The starting design is a helical minibinder set against a DNA-binding transcriptional regulator of the XRE helix-turn-helix family.

Target: MGNNENERLKLIRKALGYSQLDFAQSIGLTQGGYSDIERGKNGLSGKVKLMLINIHKININYLEKNQGEMFFIETPPDQPEVVNTTSDPNAGSDTKDRMIELLQADIKRLNAERDLYIELLQAKDKTIAALERQLKK

Starting binder: SRRRRERERERIRRDAEEIAEDFLEEYPDVEELAYRAVEFVFRLARSAALAGRPRMRVFVEEFAPALIRLLKRRYGKERARRALRRAMRRLR

Computed backbone of the complex, before any changes:
Amino acid sequence: MGNNENERLKLIRKALGYSQLDFAQSIGLTQGGYSDIERGKNGLSGKVKLMLINIHKININYLEKNQGEMFFIETPPDQPEVVNTTSDPNAGSDTKDRMIELLQADIKRLNAERDLYIELLQAKDKTIAALERQLKK
Amino acid sequence: SRRRRERERERIRRDAEEIAEDFLEEYPDVEELAYRAVEFVFRLARSAALAGRPRMRVFVEEFAPALIRLLKRRYGKERARRALRRAMRRLR
Repeated sequence: MGNNENERLKLIRKALGYSQLDFAQSIGLTQGGYSDIERGKNGLSGKVKLMLINIHKININYLEKNQGEMFFIETPPDQPEVVNTTSDPNAGSDTKDRMIELLQADIKRLNAERDLYIELLQAKDKTIAALERQLKK
Repeated sequence: SRRRRERERERIRRDAEEIAEDFLEEYPDVEELAYRAVEFVFRLARSAALAGRPRMRVFVEEFAPALIRLLKRRYGKERARRALRRAMRRLR
């Protein structure tokens, strides 16, 4: 399973839940042309690989080298530096308004980051519970 | 439509069964098989949650029972259960 990039592509399509037709259309190929790639009759062109990366966020290192995760998993952006650099005592409310805007942006980013981590933890817990349920059958 | 979704789910189930069979062929040792299969499921579940990939979620939902059925058939209920629980503990 997954001994070459064509077989790894087939695994990726199946894991994404696509038919050959729908997957081919998503990356600009005919179903027949895509089927030939999966069967190993044709190789993956650079153009096809770019479409896989851009449209499905496939990790090219997994596809070409069987290394790393199947998909890119974006980490949250780096935390912006806290706006605490300079305060101009003569700037009045303009400096405070800028600081408020930066803090509000930072709060939004931190909330999104927290929500992402919560989703990741819940996904693992749900998967464990589902596997345990299936084991009792 | 409802009929279209039912055909899509049936196709995904067949694909999931094929992948589960591939795991049994690639990993003849039950402990390594369980470890690699659970690792795969965890990675897919993570990707499905992060990217909002509903068809991938359906694949995971169909893969787990297919894998467990095949493991029970080849190794018996108790060995399959033990190997999968150990794998989940190691990958938690």

Binder helix 1 lies along the target's L11 to S19, helices 3 and 4 meet its C-terminal helix, and helix 2 touches both regions. All structures and binding effects here, however believable, are computed rather than measured. Changes are always to the binder, and the residues they touch are the target's.

## Candidate 1

R11 hydrogen-bonds to the backbone of target G17 and Y18, I19 rests on L11 and K14, S47 grazes F71, and M56 contacts A15, L16 and F71. What do R11Y, I19S, S47F and M56V do?

The modelled interaction gets far weaker, and the starting design stays the lead. No reliable bound arrangement emerges, so contacts cannot explain the result.

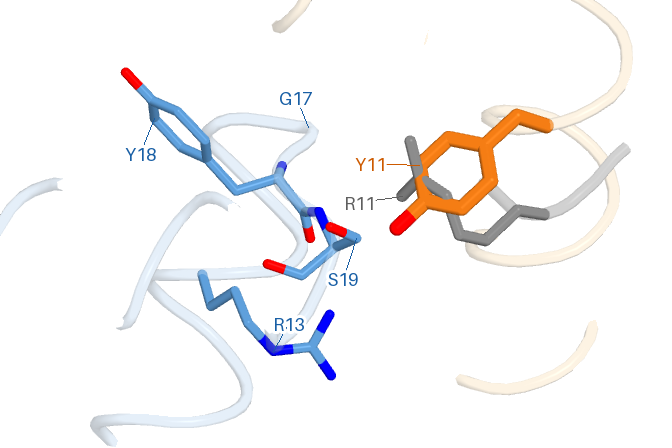
Binder R11Y beside target G17, Y18 and S19, with the old side chain gray, the new one orange and target residues blue. In every panel, a dashed line is a polar contact in that particular model; some don't hold up in repeat predictions, and the text doesn't count them.

## Candidate 2

F42 lies against target K124, T127 and I128, R43 against E69, L50 against I73, L116 and L120, and R81 against L135. How do F42Y, R43L, L50I and R81Q fare?

The score is about level, and none is kept. Y42 and I50 retain the same partners, L43 adds target M70, and Q81 hydrogen-bonds to the L135 backbone. Largely preserved packing may explain the tie.

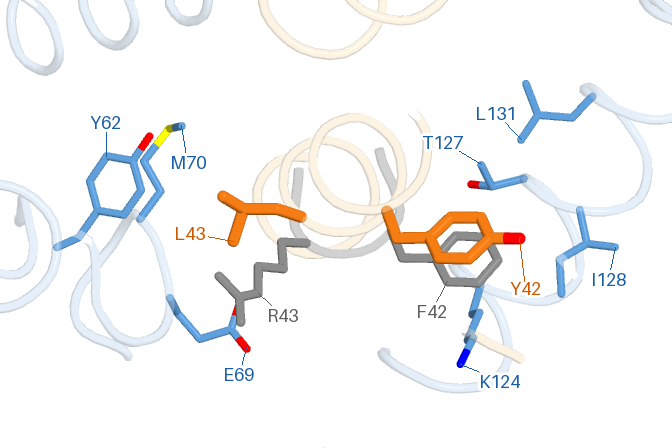
F42Y and R43L with target E69, M70, K124, T127 and I128.

## Candidate 3

R46 forms a salt bridge with target E69 and touches I73 and L120, while A51 has no steady partner. What follows from R46Q and A51K?

The pair is predicted to improve binding and becomes the current lead. Q46 hydrogen-bonds to the backbone of target L120 and still packs there, whereas K51 only brushes K57, F72 and E74. A neutral amide may suit this partly hydrophobic spot, though neither change is tested alone.

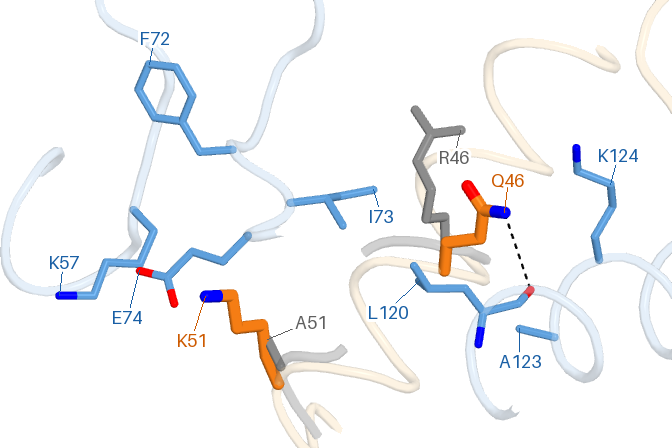
R46Q and A51K with target K57, E74 and L120.

## Candidate 4

R11 and Q46 both bond to target backbone, D15 rests on K14, and V38 skims L131. Do R11L, D15N, V38A and Q46K help?

This candidate is inferior by the score and is dropped. N15 bonds to the backbone of target K14, K46 pairs with E69, and A38 loses contact. L11 and K46 of the binder keep some packing but give up their backbone hydrogen bonds, a likely cost.

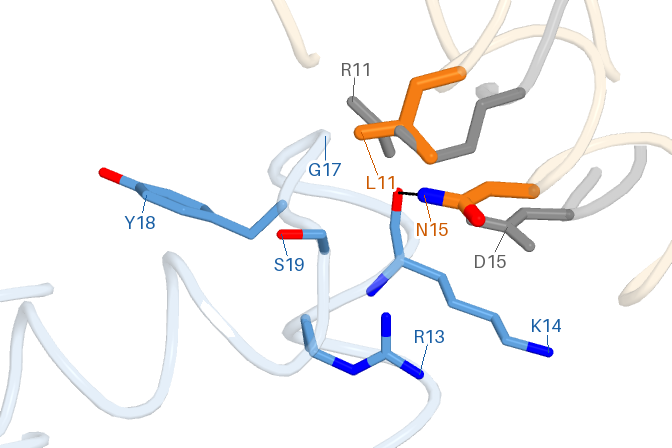
R11L and D15N near target K14, G17, Y18 and S19.

## Candidate 5

D15 touches target K14, F59 covers K14 and A15, K77 grazes K137, and L91's backbone bonds to K124. What happens with D15W, F59Q, K77R and L91E?

They are predicted to impair binding severely and are discarded. No dependable placement is found. Disrupted packing around target K14 is one possibility, but there are no contacts to confirm it.

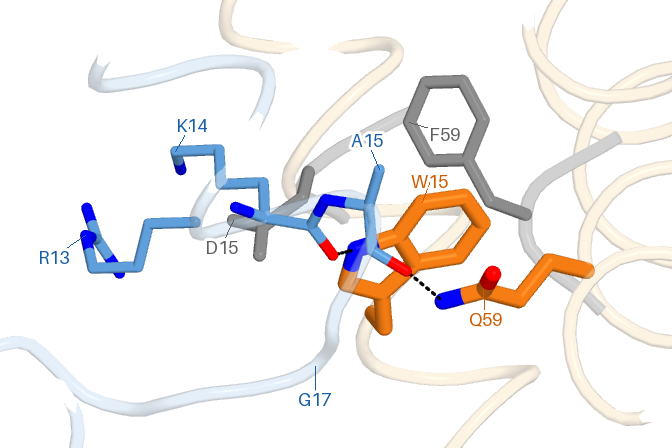
F59Q and D15W around target K14 and A15.

## Candidate 6

D22 touches target M1, F42 meets K124, T127 and I128, S47 barely reaches F71 and I73, and M56 lies on L16 and F71. Where do D22H, F42I, S47M and M56A leave the design?

The modelled interaction gets stronger, and all four enter the current lead. M47 packs against target L16, F71 and I73, while A56 keeps L16 and its backbone hydrogen bond. I42 retains its partners, H22 meets L11, and binder D15 gains a salt bridge with K14. Flexible methionine plausibly fills a hydrophobic patch that serine could hardly reach, with alanine making room.

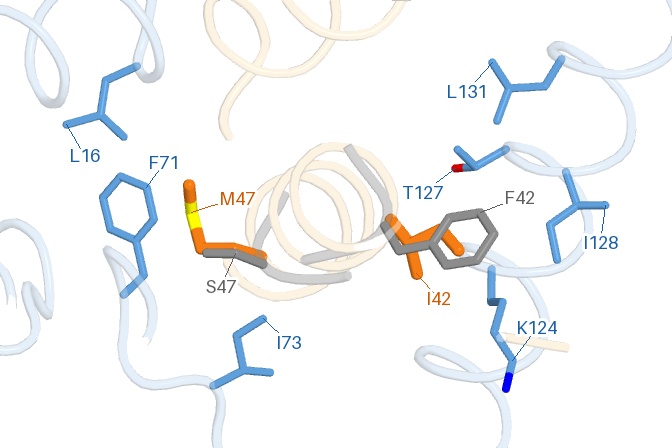
F42I and S47M with target L16, F71, I73, K124, T127 and I128.

## Candidate 7

I19 sits on target L11 and K14, and A64 on L131. What is the effect of I19T and A64G?

Predicted binding is essentially unchanged, so the current lead stands. Both smaller residues now only graze the target, suggesting that the original packing contributes modestly.

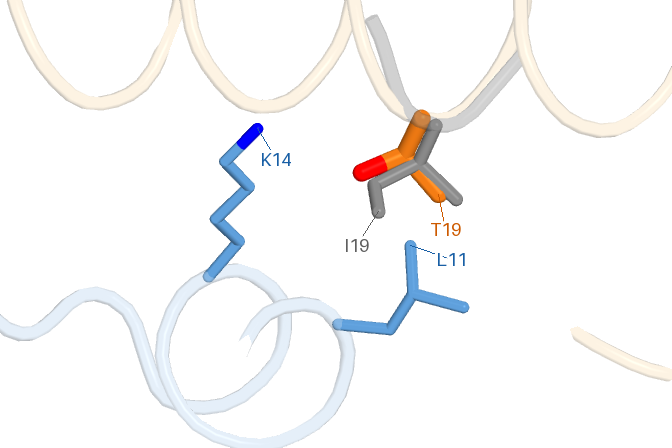
I19T beside target L11 and K14.

## Candidate 8

E18 makes a salt bridge with target K14, while E39 lies near the similarly charged E69. Do E18D and E39D matter?

The score barely moves, and neither is adopted. D18 keeps the bridge and D39 remains near E69, although binder D15 loses its own bridge. At these two positions, charge may matter more than length.

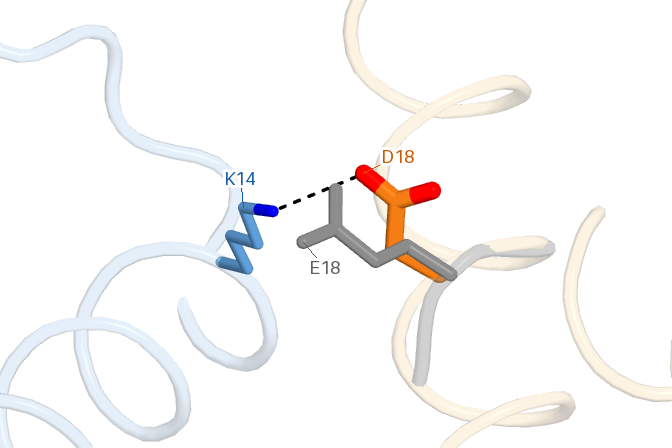
E18D next to target K14.

## Candidate 9

E18 pairs with target K14, and R55 pairs with D22 while lying over G17 and Y18. What comes of E18W and R55E?

The modelled interaction gets weaker, so both are set aside. W18 spreads over target K10, L11 and K14, but E55 keeps only G17. The extra packing probably cannot repay two lost salt bridges.

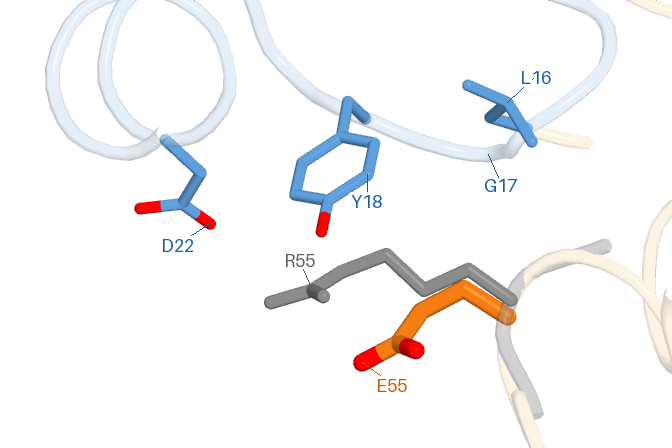
R55E near target G17, Y18 and D22.

## Candidate 10

E18 bridges to target K14, Q46 bonds to the L120 backbone, I68 contacts Q134 and L135, and L91's backbone bonds to K124. How does a candidate with E18Q, Q46M, I68F and L91Q compare?

It is inferior to the current lead by the score and goes no further. F68 and Q91 keep their partners. Q18 offers only a neutral hydrogen bond, and M46 packs on target I73, L120 and K124 without the backbone bond. Those polar losses may be responsible.

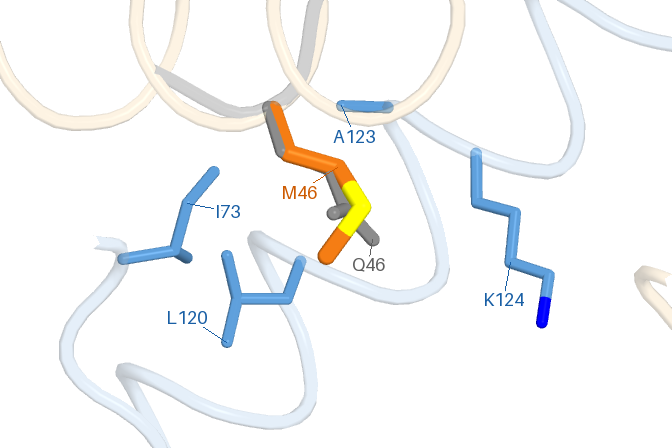
Q46M among target I73, L120, A123 and K124.

## Candidate 11

D15 forms a salt bridge with target K14, and L44 nestles against A15 and F71. What do D15E and L44M bring?

Binding is predicted to be greatly impaired, and the pair is rejected. The binder shifts: E15 bridges target K10 and K14, M44 moves to K14, and binder R11 loses its bonds to G17 and Y18. Even chemically similar replacements can apparently pull this region out of register.

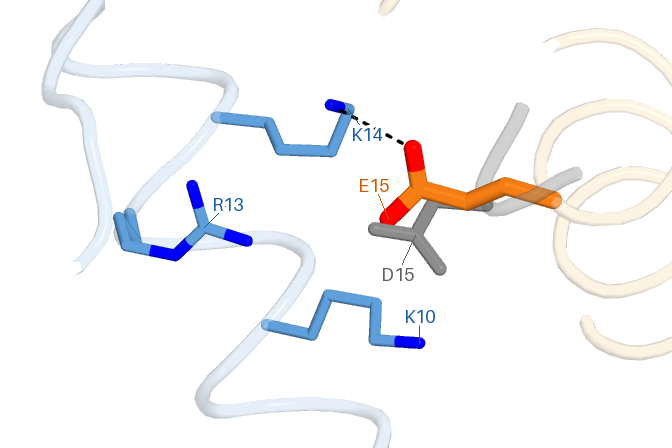
D15E with target K10, R13 and K14.

## Candidate 12

R11 bonds to the backbone of target G17 and Y18, I19 touches L11 and K14, I68 meets Q134 and L135, and R81 rests on L135. What about R11Q, I19F, I68V and R81E?

Together they weaken the modelled interaction and are not retained. F19 reaches target L11, A15 and M70, V68 keeps its partners, and E81 barely meets L135. Q11 has no steady contact, again suggesting that arginine's reach and hydrogen-bond donors matter.

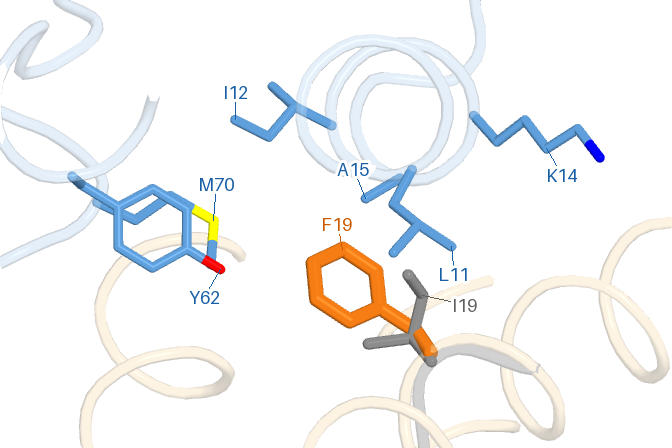
I19F with target L11, K14, A15 and M70.

## Candidate 13

I12 touches target G17, D15 pairs with K14, H22 meets L11, and L50 lies on L116, E119 and L120. Are I12L, D15Y, H22M and L50I an advance?

By the score the result is inferior, leaving the current lead in place. L12, M22 and I50 keep their partners. Y15 hydrogen-bonds to target R13 but cannot form the K14 salt bridge, and binder R11 loses its Y18 bond. These losses are likelier causes than L50I, which also appeared in the level candidate 2.

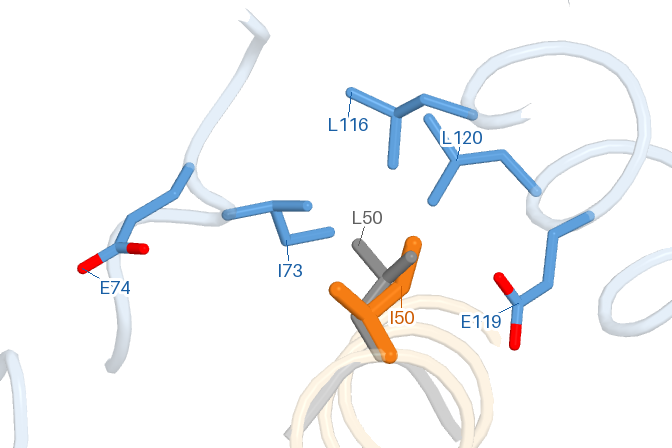
L50I against target L116, E119 and L120.

## Candidate 14

R53 hydrogen-bonds to target H56 and the I55 backbone, while R55 contacts G17, Y18 and D22. How do R53V and R55L perform?

They are predicted to impair binding and are left behind. V53 packs on target L16, and L55 only on G17. Short hydrocarbon side chains cannot replace the hydrogen bonds and salt bridge, which probably explains the decline.

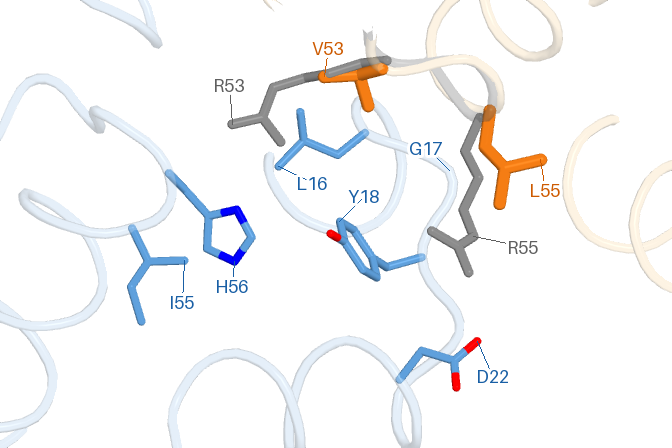
R55L and R53V near target L16, G17, D22, I55 and H56.

## Candidate 15

L50 covers target L116, E119 and L120, and R55 pairs with D22 beside G17 and Y18. What results from L50F and R55Y?

The modelled interaction becomes much weaker, and neither is kept. F50 touches only target L116, Y55 has no steady partner, and binder R11 loses both backbone bonds. The rigid rings seem to fit poorly, though their separate effects are unknown.

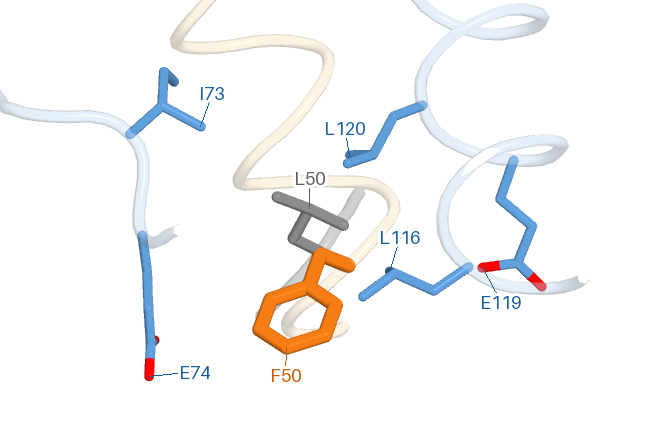
L50F beside target L116, E119 and L120.

## Candidate 16

V41 rests on target T127, A45 grazes A123 and T127, P65 touches Q134, and I68 meets Q134 and L135. What do V41A, A45G, P65A and I68V produce?

This candidate is superior by the score and takes the lead. A41 and G45 only skim the target, A65 and V68 keep their partners, and binder V60 gains T127. Smaller side chains may let the helices settle together, and removing proline may steady helix 3. I68V also appeared in the inferior candidate 12, so it earns no individual credit.

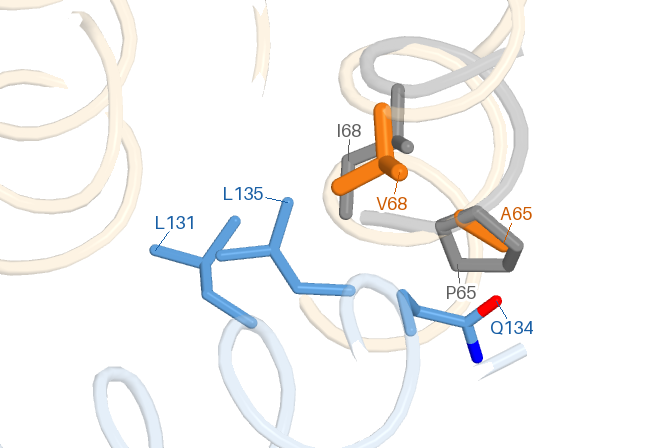
I68V and P65A with target L131, Q134 and L135.

## What the target wants

The best design combines candidates 3, 6 and 16. It is far superior to the start by the score, with a confidently predicted interface.

Final binder: SRRRRERERERIRRDAEEIAEHFLEEYPDVEELAYRAVEFAIRLGQMAALKGRPRARVFVEEFAAALVRLLKRRYGKERARRALRRAMRRLR

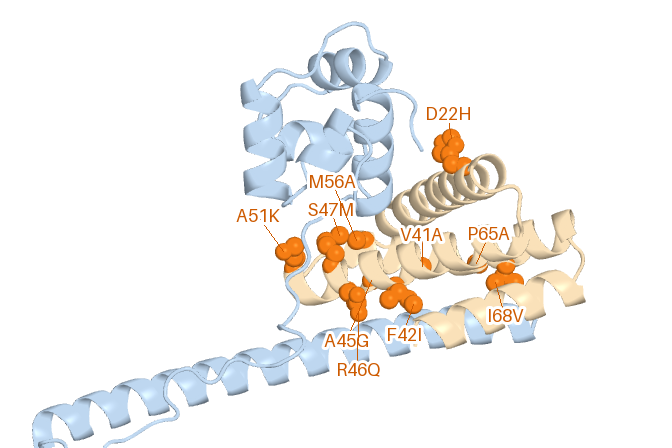
The whole final complex, with the target pale blue, the binder pale orange and side chains that differ from the start as orange spheres.

Because changes came in groups, single-position preferences are inferences. Around target K14 to D22, the predictions favor binder R11 for backbone hydrogen bonds, D15 and an acid at 18 facing K14, and R55 facing D22. Every candidate replacing R11, D15 or R55 is inferior by the score. Nearby, they favor binder R53 bonding to target I55 and H56, and hydrophobic L44, M47 and F59 with a small A56 over the patch formed by target A15, L16, F71 and I73.

Along the target's C-terminal helix, the predictions favor binder Q46 for its bond to L120, an aliphatic residue at 50, and compact side chains at 41, 42, 45, 65 and 68. Binder L84 and M88, never varied, complete the packing on target I128, L131 and L135. The patterns to avoid are trading polar anchors for extra hydrophobic contact, placing bulky rings at binder positions 11, 15, 50 or 55, and lengthening D15 and L44 together.